Designing a minibinder against Holliday junction resolvase RusA

The target was the prophage-encoded Holliday junction resolvase RusA from Pseudobacteriovorax antillogorgiicola.

Target sequence: MPDISFTVPVEPTPKNSTKWGRGRAYTPAKVRNAAQAIRDYIKENYRGAPLDGPLGLDVVYYRRRPASKRKSKVWADTKPDEDNYTKLFKDALEGILWTNDSRISDGRYRKMFTDGPGRIEFRLWQLQE

Starting minibinder: QESLDEFMAKAIKEGFKEYIKEVAKGEKSRKELLKKYYERLEKRMEEYVEKYGDEEDKKLMEGYKELFRKAYEDFLRNNQ

Modelled complex:
């Protein structure tokens, strides 16, 4: 089976973020809308059945660079945590790309800044037994 | 005021709903309708940036155009 790759035009959004307050970006509505936008994009661009084999997954979460960060700073090393981004991403695509996120046995996840649009780039493939 | 990213998140959501309604009519191909969806997004973004945007927004707009082109290429590759 060939590798599947996509660039999802959705700003990385964490699940299980506890941050609340004036101007906070991670309201329940924003979390729900981000997950739906990811699902909508992948449903339109992938017509196959959800994959059920042991899977490899390689994801880059491109966050908009805050104005306070130097342009040379590539790695996003502040909250939100990578695993909260990945929680939203894996949950959003269950039943669409994979039958269950437990099938993902080999994962690589990176958080990076971008000066372009926030986005999620990923590659997915079947692992060899 | 409203940032370009905030405007675009709403425009993408609204435009996608319209796209889905058009697909459901069954009168035109998904390929044709998706191309029009991205073209409408770009036009709305251009109008917004012309009216409200600064130089940073112009650069960000070019990033969005590239992202939409790539998204349409993803569609073509995966729906042969």
């Amino acid at each position: 089976m060939p590798d599947i790759s996509f660039t999802v035009p959705v700003e990385p959004t964490p699940k299980n973020s506890t941050k609340w307050g004036r101007g906070r970006a991670y309201t329940p509505a924003k979390v729900r809308n981000a997950a739906q936008a990811i699902r909508d994009y992948i449903k339109e661009n992938y017509r196959g059945a959800p994959l059920d084999g042991p899977l490899g997954l390689d994801v880059v979460y491109y966050r908009r660079r805050p104005a306070s960060k130097r342009k040379s700073k590539v790695w996003a090393d502040t909250k939100p945590d990578e695993d909260n981004y990945t929680k939203l991403f894996k949950d959003a695509l269950e039943g669409i790309l994979w039958t269950n996120d437990s099938r993902i046995s080999d994962g690589r996840y990176r958080k990076m800044f971008t000066d372009g649009p926030g986005r999620i780039e990923f590659r997915l493939w079947q692992l060899q037994e | 005021q409203e940032s370009l990213d905030e405007f675009m998140a709403k425009a993408i959501k609204e435009g996608f709903k319209e796209y889905i309604k058009e697909v459901a009519k069954g009168e035109k191909s998904r390929k044709e309708l998706l191309k029009k969806y991205y073209e409408r997004l770009e036009k709305r973004m251009e109008e917004y940036v012309e009216k409200y945007g600064d130089e940073e927004d112009k650069k960000l707009m070019e990033g969005y155009k590239e992202l939409f082109r790539k998204a349409y290429e993803d569609f073509l590759r995966n729906n042969q």

All structures and binding effects described here were computed, and none was measured.

Step 1. L60E was expected to reduce affinity sharply. Leu60, on the binder's third helix, had rested against the target's Arg64, Gly116 and Pro117, but the glutamate variant could not be placed reliably. Despite the nearby arginine, this patch probably suited a greasy side chain better than a charge that needs water around it.

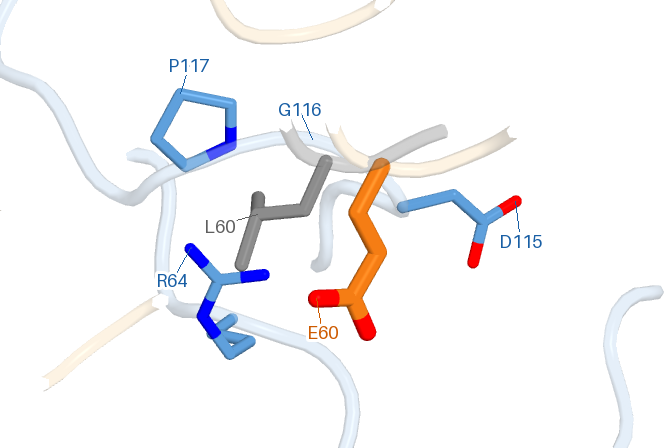
L60E beside target Arg64, Asp115, Gly116 and Pro117, with the old side chain gray, the new one orange and target residues blue. Here and below, any dashes link polar atoms that lie close in one sampled model; the description keeps to bonds found in a majority of the models.

Step 2. Y38F left predicted affinity essentially unchanged. Tyr38, on the binder's second helix, only grazed the target's Tyr41, and phenylalanine made no lasting contact. Binder Ala71 and Asp74 also lost touch with Tyr41, apparently at little cost. The starting sequence remained the working design.

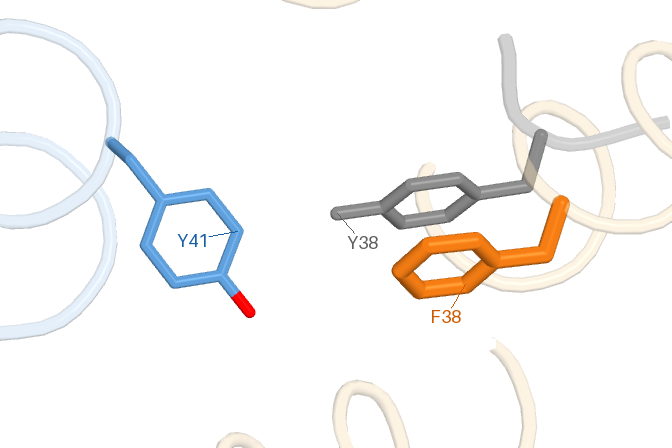
Y38F with target Tyr41.

Step 3. A large loss of affinity was predicted for L67G. The binder's Leu67, on helix 3, had nestled against target Pro9, Pro117 and Arg119, and without it no dependable binding arrangement emerged. Glycine likely emptied a hydrophobic contact site and may also have loosened the helix.

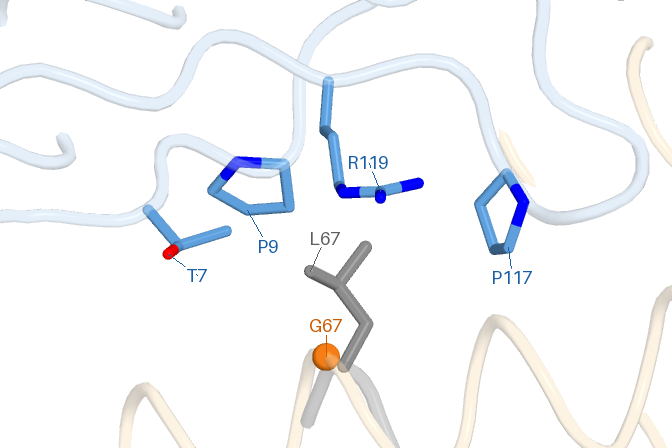
L67G laid onto the earlier design's pose, with target Thr7, Pro9, Pro117 and Arg119.

Step 4. D74Q was expected to make little difference to affinity. On binder helix 3, aspartate and glutamine both touched target Phe6 and hydrogen-bonded to Tyr41, while the backbone hydrogen bond moved from target Thr7 to Ser5. The negative charge thus seemed dispensable when another polar group took over. The working design kept Asp74.

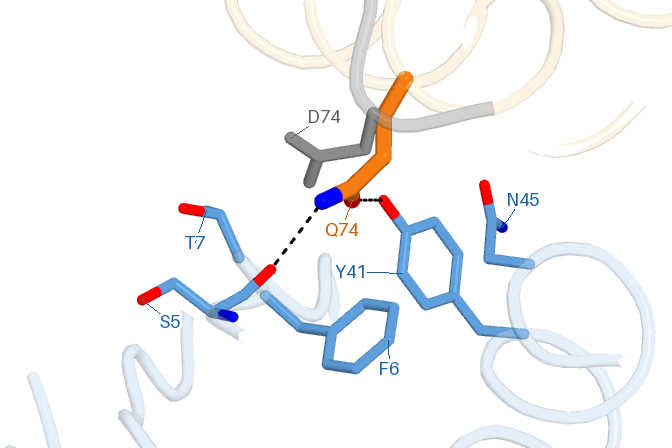
D74Q among target Ser5, Phe6, Thr7, Tyr41 and Asn45.

Step 5. I12Q was expected to enhance affinity. Ile12, on the binder's first helix, had no steady partner on the target, whereas glutamine hydrogen-bonded to the backbone of target Pro9. Its flexible side chain ends in an amide, which probably turned an idle position into a useful one. Gln12 entered the working design.

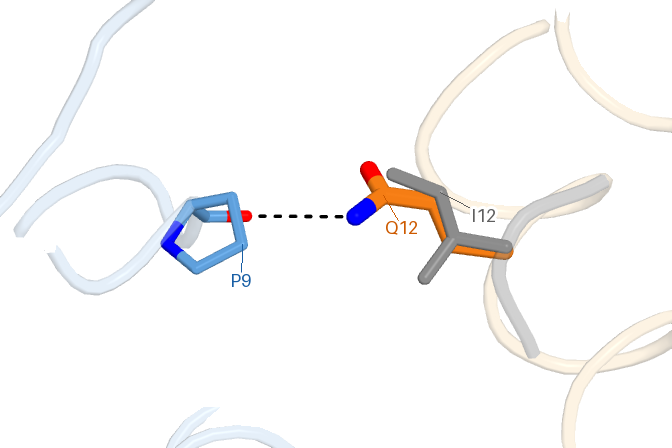
I12Q with target Pro9.

Step 6. With D74F, predicted affinity fell steeply. Binder Asp74 had been hydrogen-bonding to target Tyr41, and the phenylalanine variant had no trustworthy placement. That bond had disappeared harmlessly in step 2, and glutamine had been tolerated, so the likelier trouble was a bulky, nonpolar ring in a polar setting.

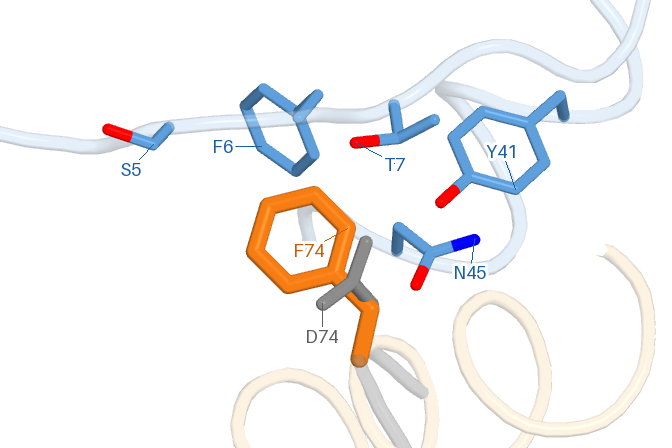
D74F laid onto the earlier design's pose, with target Ser5, Phe6, Thr7, Tyr41 and Asn45.

Step 7. R30K was expected to reduce affinity. Like the arginine on binder helix 2, lysine formed a salt bridge with target Glu44 and sat near the similarly charged Arg47. Farther off, binder Asp5 lost its close fit against target Arg64. The local contacts did not explain the decline, and Arg30 stayed.

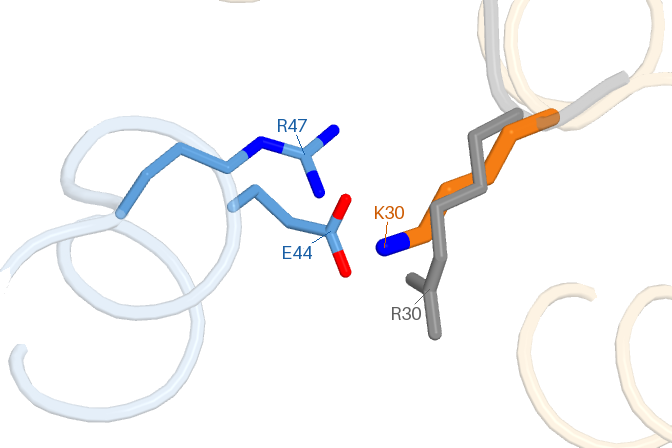
R30K with target Glu44 and Arg47.

Step 8. For L60N, the prediction was reduced affinity. Asparagine touched and hydrogen-bonded to target Arg64 but gave up leucine's contacts with Gly116 and Pro117, and binder Asp5 again fitted less closely against Arg64. Together with L60E, this suggested that a polar group could not replace hydrophobic coverage of the target's loop.

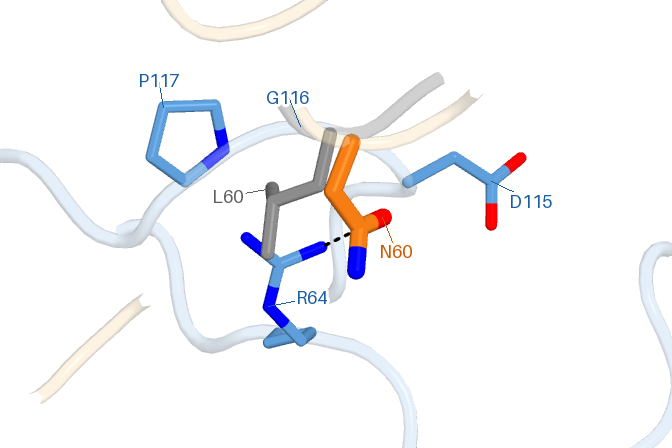
L60N beside target Arg64, Asp115, Gly116 and Pro117.

Step 9. A71E was expected to reduce affinity greatly. Ala71, on binder helix 3, had only brushed target Tyr41 and Asn45, yet glutamate left the complex without a convincing arrangement. The alanine's value may have been its small size, in a gap too tight for a longer, charged side chain.

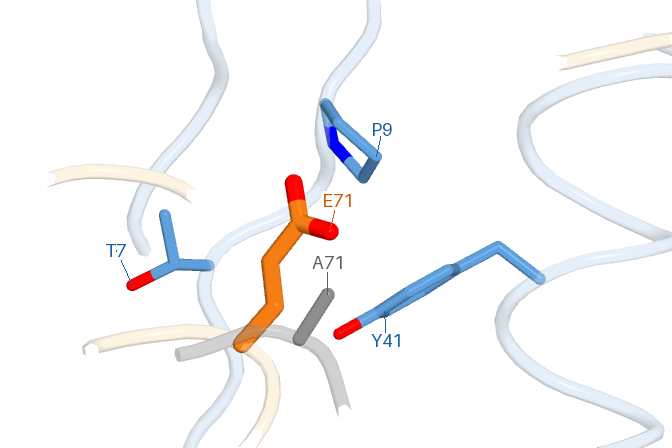
A71E with target Thr7, Pro9 and Tyr41.

Step 10. Much weaker binding was predicted for R30V. Valine lost the salt bridge to target Glu44 and merely skimmed Arg47. Binder Tyr19 also lost its hydrogen bond to Glu44, while Ile20 came against that residue and contacts shifted around Asp5 and Asp74. Removing the positive partner of Glu44 was the most plausible cause.

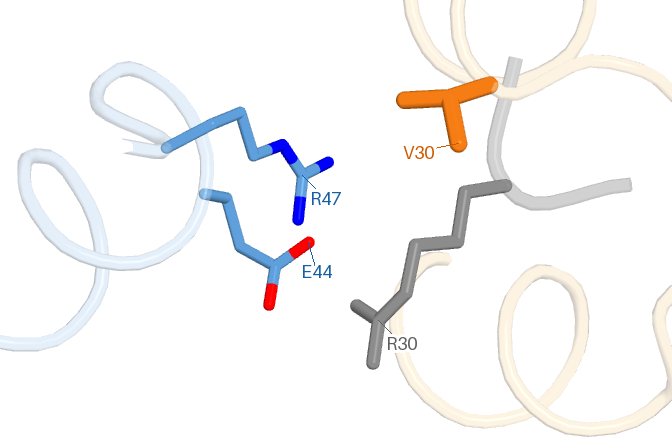
R30V with target Glu44 and Arg47.

Step 11. Y38R was expected to reduce affinity. Arginine did not keep even tyrosine's faint contact with target Tyr41, and binder Gln12 lost its hydrogen bond to the Pro9 backbone. Since phenylalanine had been tolerated, a ring at position 38 may have helped indirectly, by supporting the binder's helices.

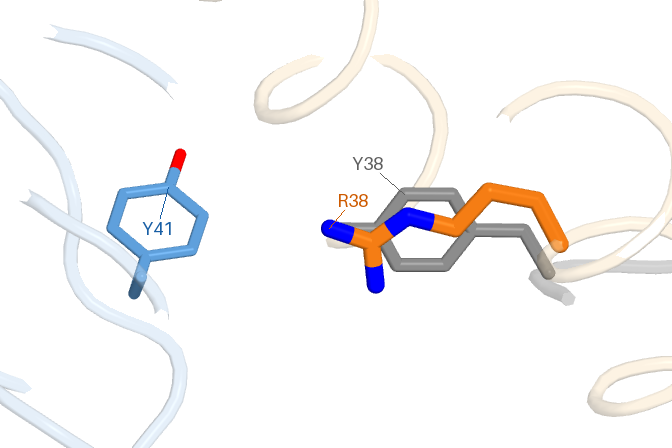
Y38R with target Tyr41.

Step 12. R30D brought a large drop in expected affinity. Reversing the binder's charge gave a salt bridge with target Arg47 but put aspartate near the negative Glu44. As with valine, the implication was that pairing with Glu44 mattered more than relieving repulsion from Arg47.

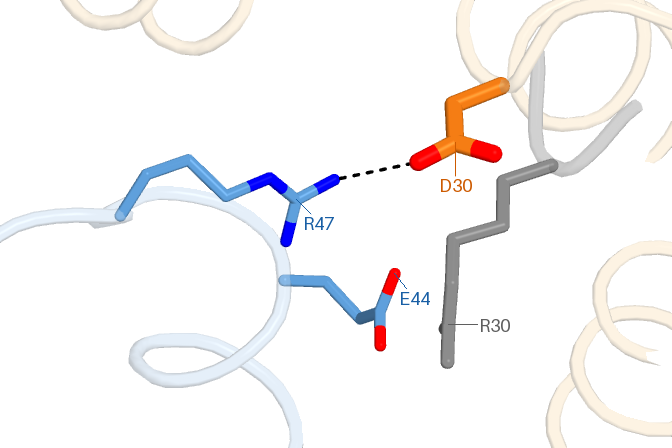
R30D with target Glu44 and Arg47.

Step 13. Y19F was expected to enhance affinity. On binder helix 1, the ring still lay against target Glu44, though its hydrogen bond was gone. Binder Phe16 gained contact with target Tyr41, Ile20 with Glu44, and Asp74 with Phe6. In exchange, binder Lys70 left target Thr7, and hydrogen bonds from Asp74 to Tyr41 and from the Phe75 backbone to Asn45 lapsed. Dropping the hydroxyl perhaps let helix 1 settle more snugly on the target's helix. Phe19 joined Gln12 in the working design.

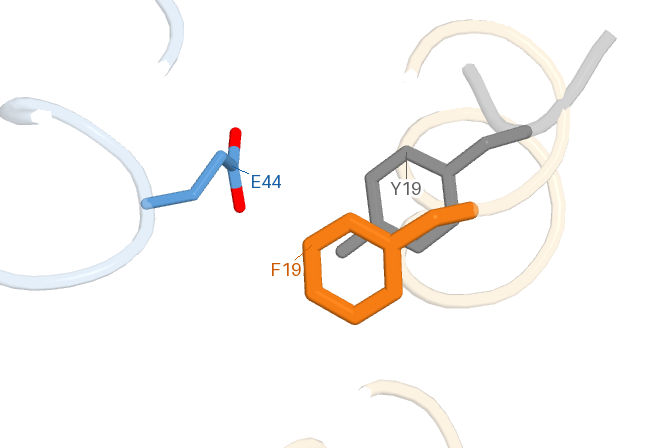
Y19F with target Glu44.

Step 14. Predicted affinity fell a long way with F16Y. Phe16, on binder helix 1, had covered target Asp40, Tyr41 and Glu44, but tyrosine lost the Tyr41 contact. Binder Ala71 now touched Tyr41, while Arg77 lost its hydrogen bonding to target Ser5. The added hydroxyl found no hydrogen-bond partner on the target and probably disturbed a close fit.

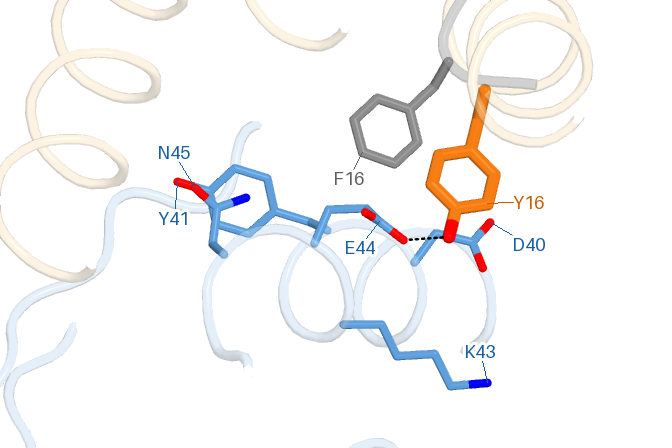
F16Y among target Asp40, Tyr41, Lys43, Glu44 and Asn45.

Step 15. D5E was expected to reduce affinity. Near the start of binder helix 1, glutamate preserved the salt bridge with target Arg64 but no longer lay closely against it. The charge was the same, so the shorter aspartate presumably had the better reach.

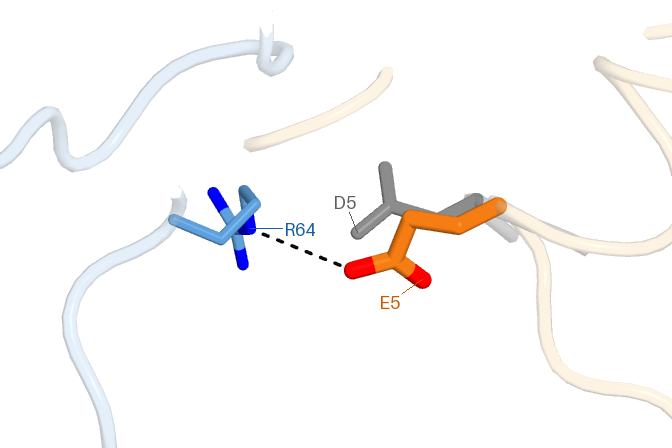
D5E with target Arg64.

Step 16. R30K, now made alongside Phe19, was expected to enhance affinity. Lysine kept the salt bridge with target Glu44, added a hydrogen bond to its backbone, and no longer crowded the positive Arg47, which binder Asn79 now touched. This mutation had lowered predicted affinity in step 7, when position 19 was tyrosine, so its benefit seemed to depend on the surroundings of Glu44. The working design took up Lys30.

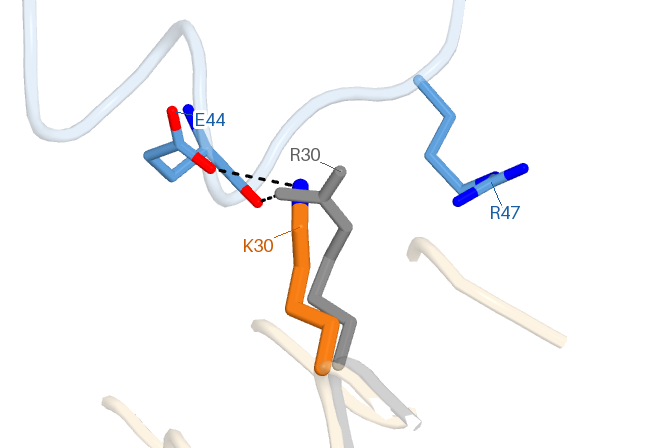
R30K with target Glu44 and Arg47.

Step 17. F19H was expected to reduce affinity severely. Histidine touched and hydrogen-bonded to target Glu44, and binder Lys30 and Ala71 gained contact with target Glu44 and Tyr41, respectively. However, binder Phe16 came away from Tyr41 and Ile20 from Glu44, undoing gains from step 13. Tyrosine and histidine both offered a hydrogen bond and both trailed phenylalanine, suggesting that nonpolar fit counted for more here.

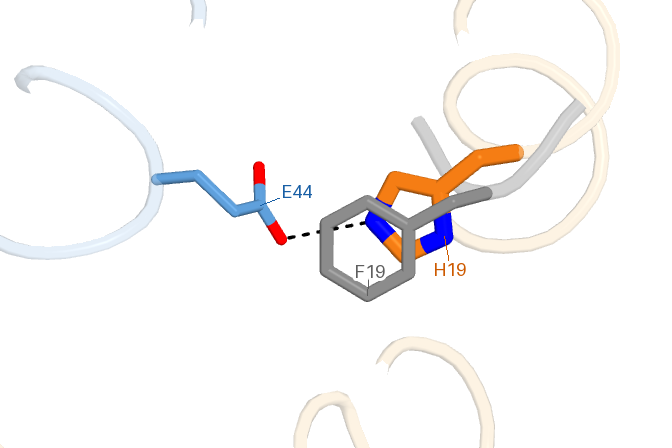
F19H with target Glu44.

The best design overall came from step 16 and carried I12Q, Y19F and R30K. Its interface was modelled with confidence, and it was expected to bind far more tightly than the starting minibinder.

Final minibinder: QESLDEFMAKAQKEGFKEFIKEVAKGEKSKKELLKKYYERLEKRMEEYVEKYGDEEDKKLMEGYKELFRKAYEDFLRNNQ

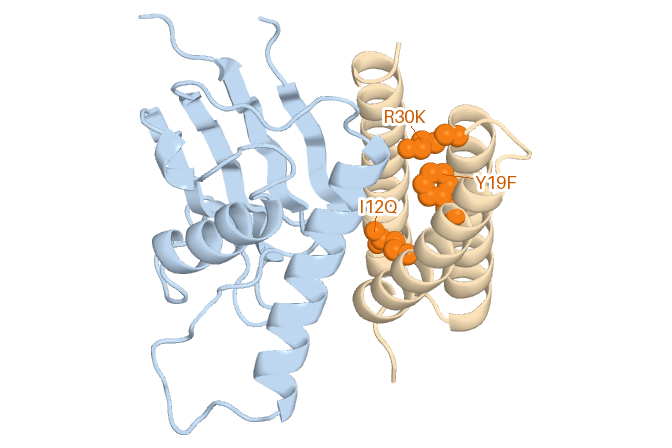
The final complex, with the target pale blue, the binder pale orange and side chains that differ from the start as orange spheres.

The predictions favored nonpolar side chains at two regions of the target. Binder Leu60 and Leu67, joined by the untested Tyr64, covered the surface around target Pro117, reaching to Arg64 and Pro9. Binder Phe16 and Phe19, with the untested Ile20, covered the target helix bearing Asp40, Tyr41 and Glu44.

Around these regions, the predictions favored well-placed polar groups on the binder: a short acid at position 5 for target Arg64, glutamine at 12 for the Pro9 backbone, and aspartate or glutamine at 74 for the strand from Ser5 to Thr7. Position 30 needed a positive charge for target Glu44, with lysine preferred only once Phe19 was present. Position 71 did better as alanine, and position 38 as an aromatic residue.

The predictions argued against polar rings at binder positions 16 and 19, polar replacements at 60, glycine at 67, glutamate at 5 or 71, arginine at 38, phenylalanine at 74, and loss or reversal of the charge at 30. A new hydrogen bond was favored when it engaged an idle position, but not when it came at the expense of a close hydrophobic fit.